Student: What is the target, and where does the binder sit?

Tutor: It is a bacterial SpoU-type tRNA/rRNA methyltransferase domain protein. The site spans several helices and nearby loops, and the binder is a helical miniprotein of 73 residues.

Student: Here is the target sequence: MKSKLYWSHFADDPIKEQAYQQLERLPLVIVAHDIRSLYNVGALFRTAEGVLLEKIWLTGYTGRPPRKEISKTALGAEEMIPWEHTQTVAALLAELKKAGRTIYGLEYSTGSMAMDQLVLKFPAALVVGNEVDGLPQEVLTACDQVIHLPMRGAKTSLNVAVAFGAASYEFLRQWQTC

And the starting binder: QRPFSYRDALMPLLKDNAEAMRDAAEEGGDPDDIDDFYDFLLGAIDYVGDDFLQYLNEDELEEVRRRRRRRQQ

The two are predicted to dock like this:
């Protein structure tokens, strides 16, 4: 059953809601692995709805709806974007790859490539990780490509919700121009 | 039709996320929520540049400047 907040996005109009459900989604799924902050999880939902991607996977220790902290930043987006949880990120990535998705890990690391220098392949999966530790090596090894955001300044790390926002819009930009 | 603009789409998203995180930090009062908010603001400014400062109030601008100085040490 959808909440009052969900319906408020459609001005309580079932016709608008049905049109929304029929929109073509960006062929991208997100894997949010071991995200510590529930407020960052909510921000991930807001961004996912903004680009209208396919699905969020919450993996490992990442908290899941319903949680009031998630709701405060997601503002109902957690009811608009499909999501699932799994404890085992490696098994998920293997399944996504078998289903034909190119797996991208978002992290500045040895061998990562600036994402604006890549032609992104679709359908895709984008993996984002812990605010402090980033992505564990087993996850990085499972990715088809590790990418980072081009930074004009000296910093190489970025808040996970900001980084996800920027990366998601680059996926959207490339999909809309192909 | 106008071509898609990365900045035209990203700036409003980051602004909206900042507003939601501000509201969460104000309601909670938990130091971790406040740190998450400023970590987000610093990240947004680092990525899109000082144009993002227009969305901050005076208390936030002062705190952002203080946190930026500490990171440079």
């Amino acid at each position: 059953m959808k909440s009052k907040l969900y319906w408020s996005h459609f001005a309580d109009d079932p016709i608008k809601e049905q049109a929304y459900q029929q929109l073509e989604r960006l062929p991208l799924v997100i894997v949010a692995h071991d995200i510590r902050s529930l407020y960052n999880v909510g921000a991930l939902f807001r961004t996912a709805e903004g680009v209208l991607l396919e699905k969020i996977w919450l993996t490992g220790y990442t908290g899941r709806p319903p949680r009031k902290e998630i709701s405060k930043t997601a503002l109902g987006a957690e009811e608009m974007i499909p999501w699932e949880h799994t404890q085992t990120v490696a098994a998920l990535l293997a399944e996504l790859k078998k289903a034909g998705r190119t797996i991208y890990g978002l992290e500045y690391s040895t061998g990562s490539m600036a994402m604006d220098q890549l032609v992104l392949k679709f359908p895709a999966a984008l993996v984002v990780g812990n605010e402090v530790d980033g992505l564990p090596q087993e996850v990085l090894t499972a990715c088809d490509q590790v990418i980072h955001l081009p930074m004009r300044g000296a910093k190489t790390s970025l808040n996970v919700a900001v980084a996800f926002g920027a990366a998601s819009y680059e996926f959207l930009r490339q999909w809309q121009t192909c | 039709q106008r071509p898609f603009s990365y900045r035209d789409a990203l700036m409003p998203l980051l602004k909206d996320n900042a507003e939601a995180m501000r509201d969460a930090a104000e309601e909670g009062g938990d130091p971790d929520d406040i740190d998450d908010f400023y970590d987000f603001l610093l990240g947004a400014i680092d990525y899109v540049g000082d144009d993002f400062l227009q969305y901050l109030n005076e208390d936030e601008l002062e705190e952002v400047r203080r946190r930026r100085r500490r990171r440079q040490q």

Tutor: All the structures and binding outcomes we discuss are computed, and none has been measured. Each step makes substitutions in the baseline, meaning the best binder so far.

Student: Leu14, in the binder's first helix, rests on target Val162. True or false: L14P strengthens predicted binding.

Tutor: False; it gets much weaker, and no reliable bound arrangement emerges. Proline lacks a backbone amide hydrogen, so it probably disrupts the helix as well as removing leucine's hydrophobic contact.

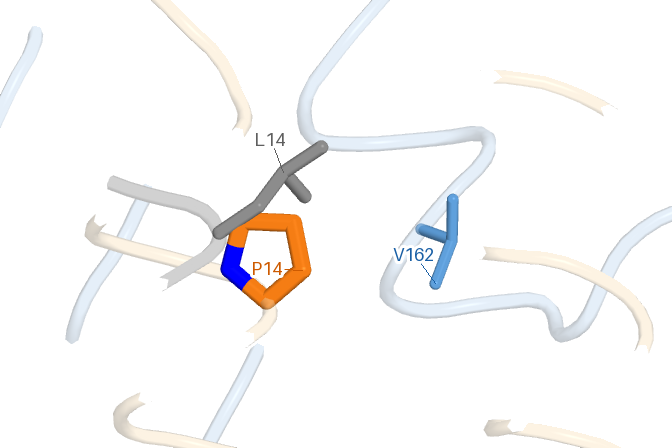
L14P near target Val162, with the old side chain gray, the new one orange and target residues blue. These views use one predicted model apiece and draw its polar contacts as dashes; the discussion ignores those that don't recur across predictions.

Student: Gly43, in the second helix, grazes target Leu158 and Val162. Rate G43V: helps, hurts, or neutral?

Tutor: It hurts predicted binding, leaving the placement uncertain. Valine's branched side chain may be too wide where the helix lies so near the target.

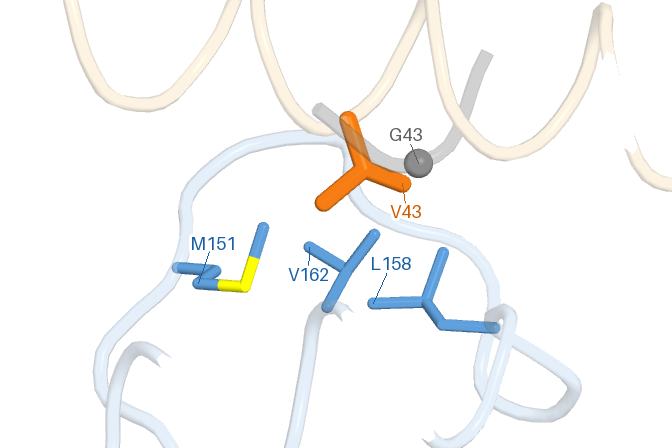
G43V with target Met151, Leu158 and Val162.

Student: Asn17 lies against target Ala43, while binder Asp30 and Asp59 have no lasting contacts. Characterise the predicted outcome of N17Q+D30S+D59E.

Tutor: Essentially unchanged binding, so the baseline stays. Gln17 only brushes target Ala43 and Ala161, the other two remain unengaged, and binder Met21 leaves target Asn40. The longer amide seems to offer little.

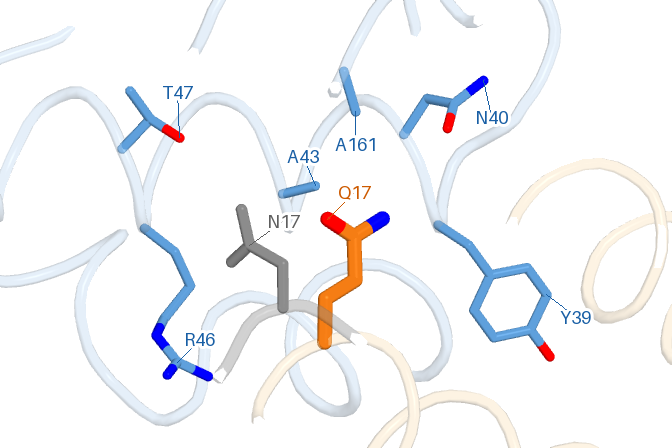
N17Q with target residues including Ala43, Thr47 and Ala161.

Student: Leu10 sits on target Gly165 and Ala166, Asp32 has no regular partner, and Gly43 skims Leu158 and Val162. Is modelled binding worse or better with L10V+D32E+G43S?

Tutor: Better, and all three carry forward. Ser43 nestles against target Leu158, Asn159 and Val162 and hydrogen bonds to Asn159's backbone. Val10 meets target Tyr169, Glu32 stays free, and binder Tyr6 and Met21 lose contact with Tyr169 and Asn40 respectively. Serine plausibly fits where valine crowds, though its contribution isn't isolated.

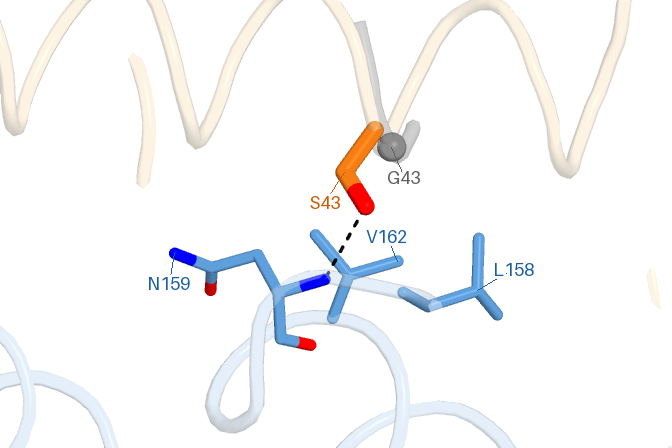
G43S with target Leu158, Asn159 and Val162.

Student: Asp16 forms a salt bridge with target Arg46, Ser43 bonds to Asn159, and Asp46 grazes Met151, Lys155 and Leu158. How's predicted binding affected by D16N+S43Y+D46S?

Tutor: Very negatively, with no dependable complex. Tyrosine probably overfills serine's space, but two negative charges also disappear, so the cause is uncertain.

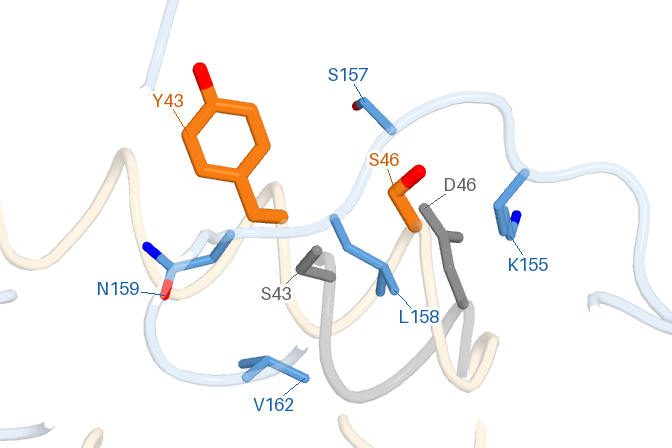
S43Y and D46S with target Lys155, Ser157, Leu158, Asn159 and Val162.

Student: Tyr6 touches target Glu170, Ala9 touches Tyr169, and Ser43 sits by Asn159. True or false: Y6N+A9M+S43Y strengthens predicted binding.

Tutor: False; it gets far weaker, and the binder's position is unresolved. Tyr43 recurring adds to the suspicion of crowding, although shrinking residue 6 or enlarging residue 9 could also matter.

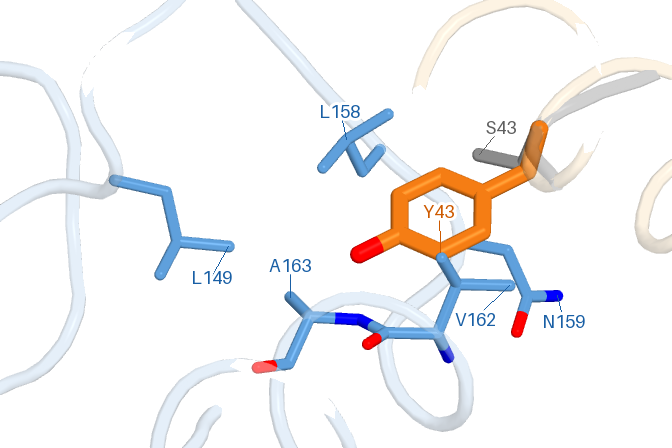
S43Y overlaid on the baseline's pose, with target residues including Leu158, Asn159 and Val162.

Student: Leu14 contacts target Val162, Glu27 contacts Lys72, and Tyr47 covers Leu149, Met151, Leu158 and Ala166. Rate L14T+E27L+Y47Q: helps, hurts, or neutral?

Tutor: It hurts badly in the prediction, which finds no convincing fit. Two hydrophobic contacts give way to polar side chains, and an acid beside lysine is removed. Any of these could contribute.

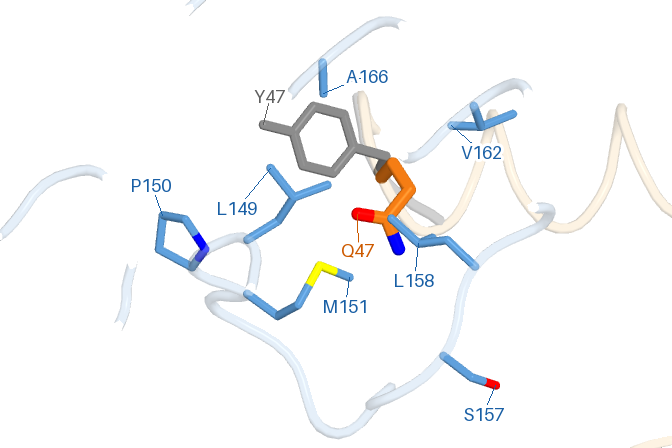
Y47Q overlaid on the baseline's pose, with target residues including Leu149, Met151, Leu158 and Ala166.

Student: Asp33 leans on target Tyr39 and hydrogen bonds to it. Characterise the predicted outcome of D33Q.

Tutor: Improved binding, so Gln33 joins the baseline. It keeps both interactions, while binder Phe4 slips off target Tyr169. The contacts don't explain the gain; perhaps a neutral residue that forms helices more readily suits this acidic stretch of the binder.

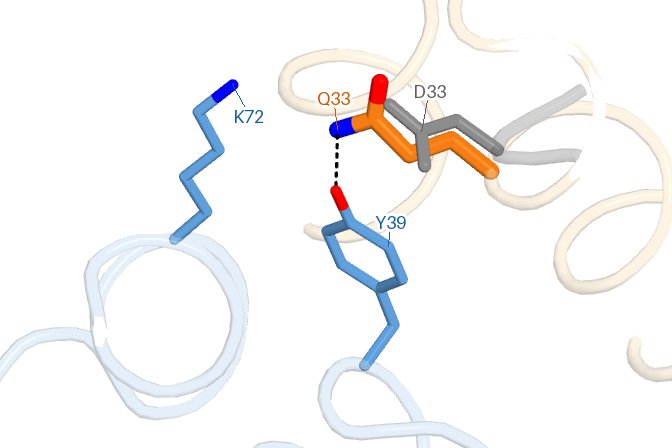
D33Q with target Tyr39 and Lys72.

Student: Gln1 and Phe4 have no stable contacts now, and Arg7 is near the similarly charged target Arg152. Is modelled binding worse or better with Q1N+F4V+R7Y?

Tutor: Neither; it is about the same, and the baseline stands. Tyr7 lies against Arg152 and hydrogen bonds to target Pro150's backbone, while Asn1 and Val4 stay free. Binder Tyr6 reaches Pro150, but Asn17 loses target Ala43, so gains and losses may cancel.

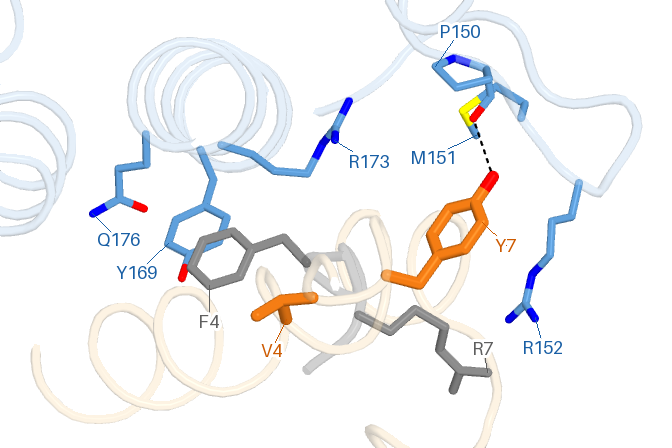
R7Y and F4V with target residues including Pro150, Arg152 and Tyr169.

Student: Asp16 now only brushes target Arg46, and binder Glu26 and Arg70 have no regular partners. How's predicted binding affected by D16A+E26L+R70A?

Tutor: It isn't, really, so none is kept. Ala16 also brushes Arg46 and the others remain unengaged, suggesting this acid is dispensable here.

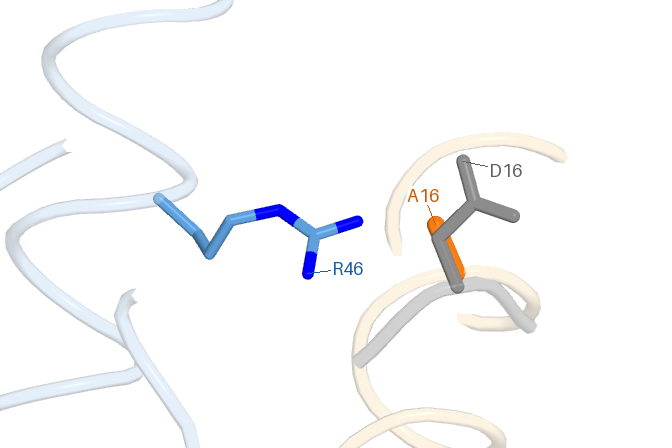
D16A beside target Arg46.

Student: Leu13 rests on target Thr47 and Tyr169, while Ala25 makes no lasting contact. True or false: L13V+A25V strengthens predicted binding.

Tutor: True, it improves, and both are retained. Val13 keeps the same partners, Val25 reaches target Tyr39, and binder Ala24's backbone hydrogen bonds to that tyrosine. Val10's contact with Tyr169 and Gln33's hydrogen bond are lost. The helix may seat more snugly, but neither valine can be credited alone.

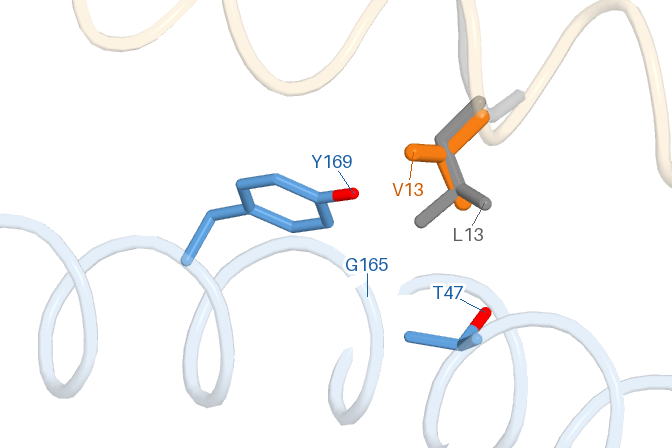
L13V with target Thr47, Gly165 and Tyr169.

Student: Phe4 now touches target Arg173, and both Asp39 and Ser43 hydrogen bond to Asn159. Rate F4Y+D39H+S43I: helps, hurts, or neutral?

Tutor: It hurts predicted binding greatly, and no trustworthy arrangement appears. Both bonds to Asn159 are put at risk, and isoleucine brings bulk to position 43 again, though the effects can't be separated.

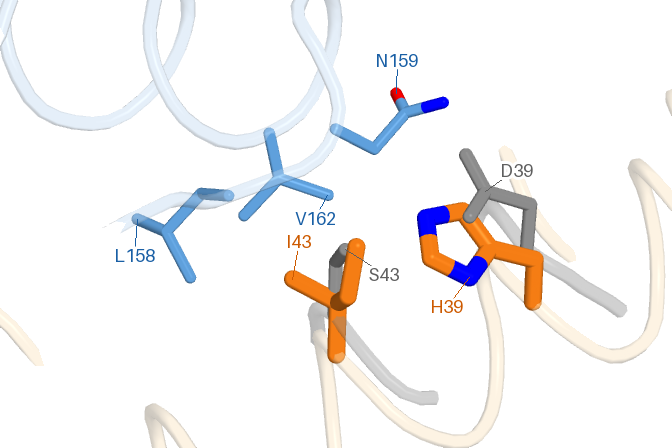
S43I and D39H with target Leu158, Asn159 and Val162.

Student: Arg2 in the opening loop, Val48 in the second helix and Gln72 in the fourth all lack consistent target contacts. Characterise the predicted outcome of R2P+V48L+Q72A.

Tutor: Improved binding, giving a new baseline. None of the new residues engages the target either; binder Asp16 settles against target Arg46 and Phe4 leaves Arg173. That doesn't account for the gain, which might come from the binder's own fold.

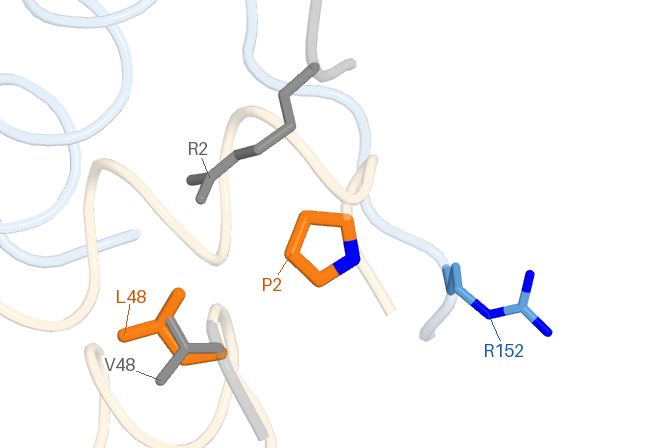
V48L and R2P with target Arg152.

Student: Tyr47 spans target Leu149, Met151, Leu158 and Ala166. Is modelled binding worse or better with Y47R?

Tutor: Much worse. Arg47 keeps Ala166 and hydrogen bonds to target Pro150's backbone, but loses the leucines and methionine. Binder Phe4 gains contact with target Tyr169, Leu172 and Arg173, while Ala24's hydrogen bond goes. A charged chain seems a poor substitute for a ring on this hydrophobic patch.

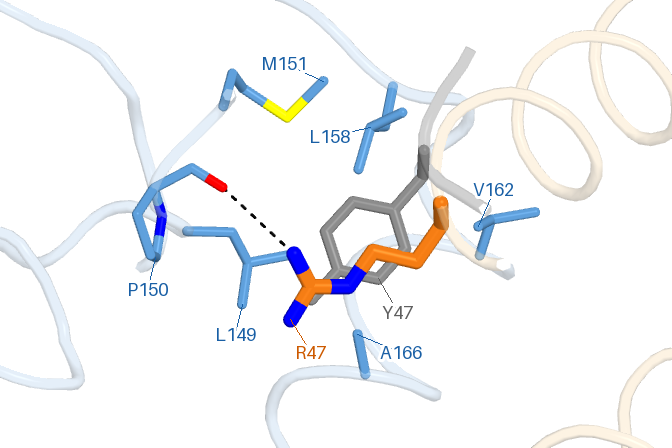
Y47R with target residues including Leu149, Pro150, Met151, Leu158 and Ala166.

Student: Asp51, in the third helix, has no steady partner on the target. How's predicted binding affected by D51E?

Tutor: Hardly at all, and it isn't adopted. Glu51 keeps the charge and stays clear of the target, although binder Glu27 loses its salt bridge to target Lys72.

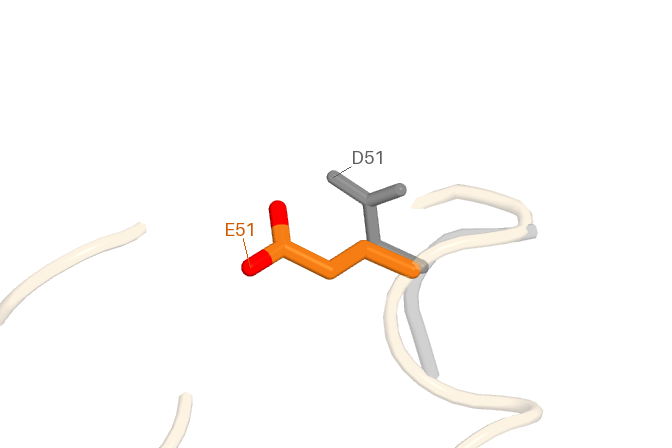
D51E, with no target residue near enough to draw.

Student: Asp16 now presses on target Arg46 in a salt bridge, while binder Pro12 and Asp51 are unengaged. True or false: P12F+D16A+D51E strengthens predicted binding.

Tutor: True, it improves, and all three are kept. Ala16 merely grazes Arg46, Phe12 and Glu51 stay off the target, and binder Tyr6 regains target Tyr169. D16A and D51E appeared in neutral steps, so removing a helical proline is a plausible explanation, but it is never tried alone.

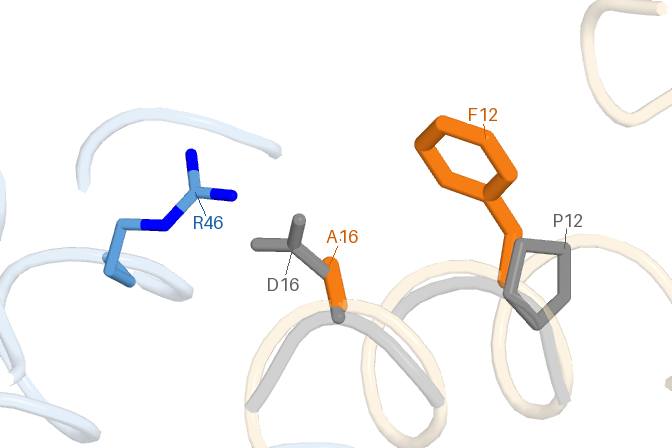
D16A and P12F with target Arg46.

Student: Which design is best overall?

Tutor: The one that step produces. It is predicted to bind far better than the start, with a confidently modelled interface, and carries R2P+L10V+P12F+L13V+D16A+A25V+D32E+D33Q+G43S+V48L+D51E+Q72A.

Its sequence is: QPPFSYRDAVMFVLKANAEAMRDAVEEGGDPEQIDDFYDFLLSAIDYLGDEFLQYLNEDELEEVRRRRRRRAQ

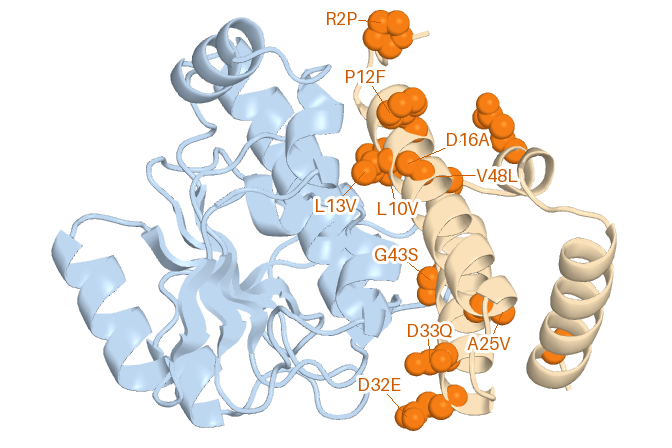
The final complex, with the target pale blue, the binder pale orange and side chains that differ from the start as orange spheres.

Student: What does this target want from a binder?

Tutor: The predictions favor a largely hydrophobic center. Binder Tyr47 covers target Leu149, Met151, Leu158 and Ala166, while Phe40 and Leu14 meet Val162. Along the first helix, Tyr6 and the compact Ala9, Val10 and Val13 line the target surface around Ala166, Tyr169 and Thr47. Position 43 appears to need something small, such as serine bonding to target Asn159's backbone.

Polar contacts surround that center: binder Asp39 with target Asn159, Asn17 with Thr47, and Glu32 and Asp36 with Arg36, though these aren't tested individually. Target Tyr39 takes neutral Gln33 and a hydrogen bond from Ala24's backbone, while the salt bridge to Arg46 appears optional.

The predictions argue against proline at binder position 14, bulky or branched side chains at 43, and trading the ring at 47 for a charged or, less certainly, polar chain.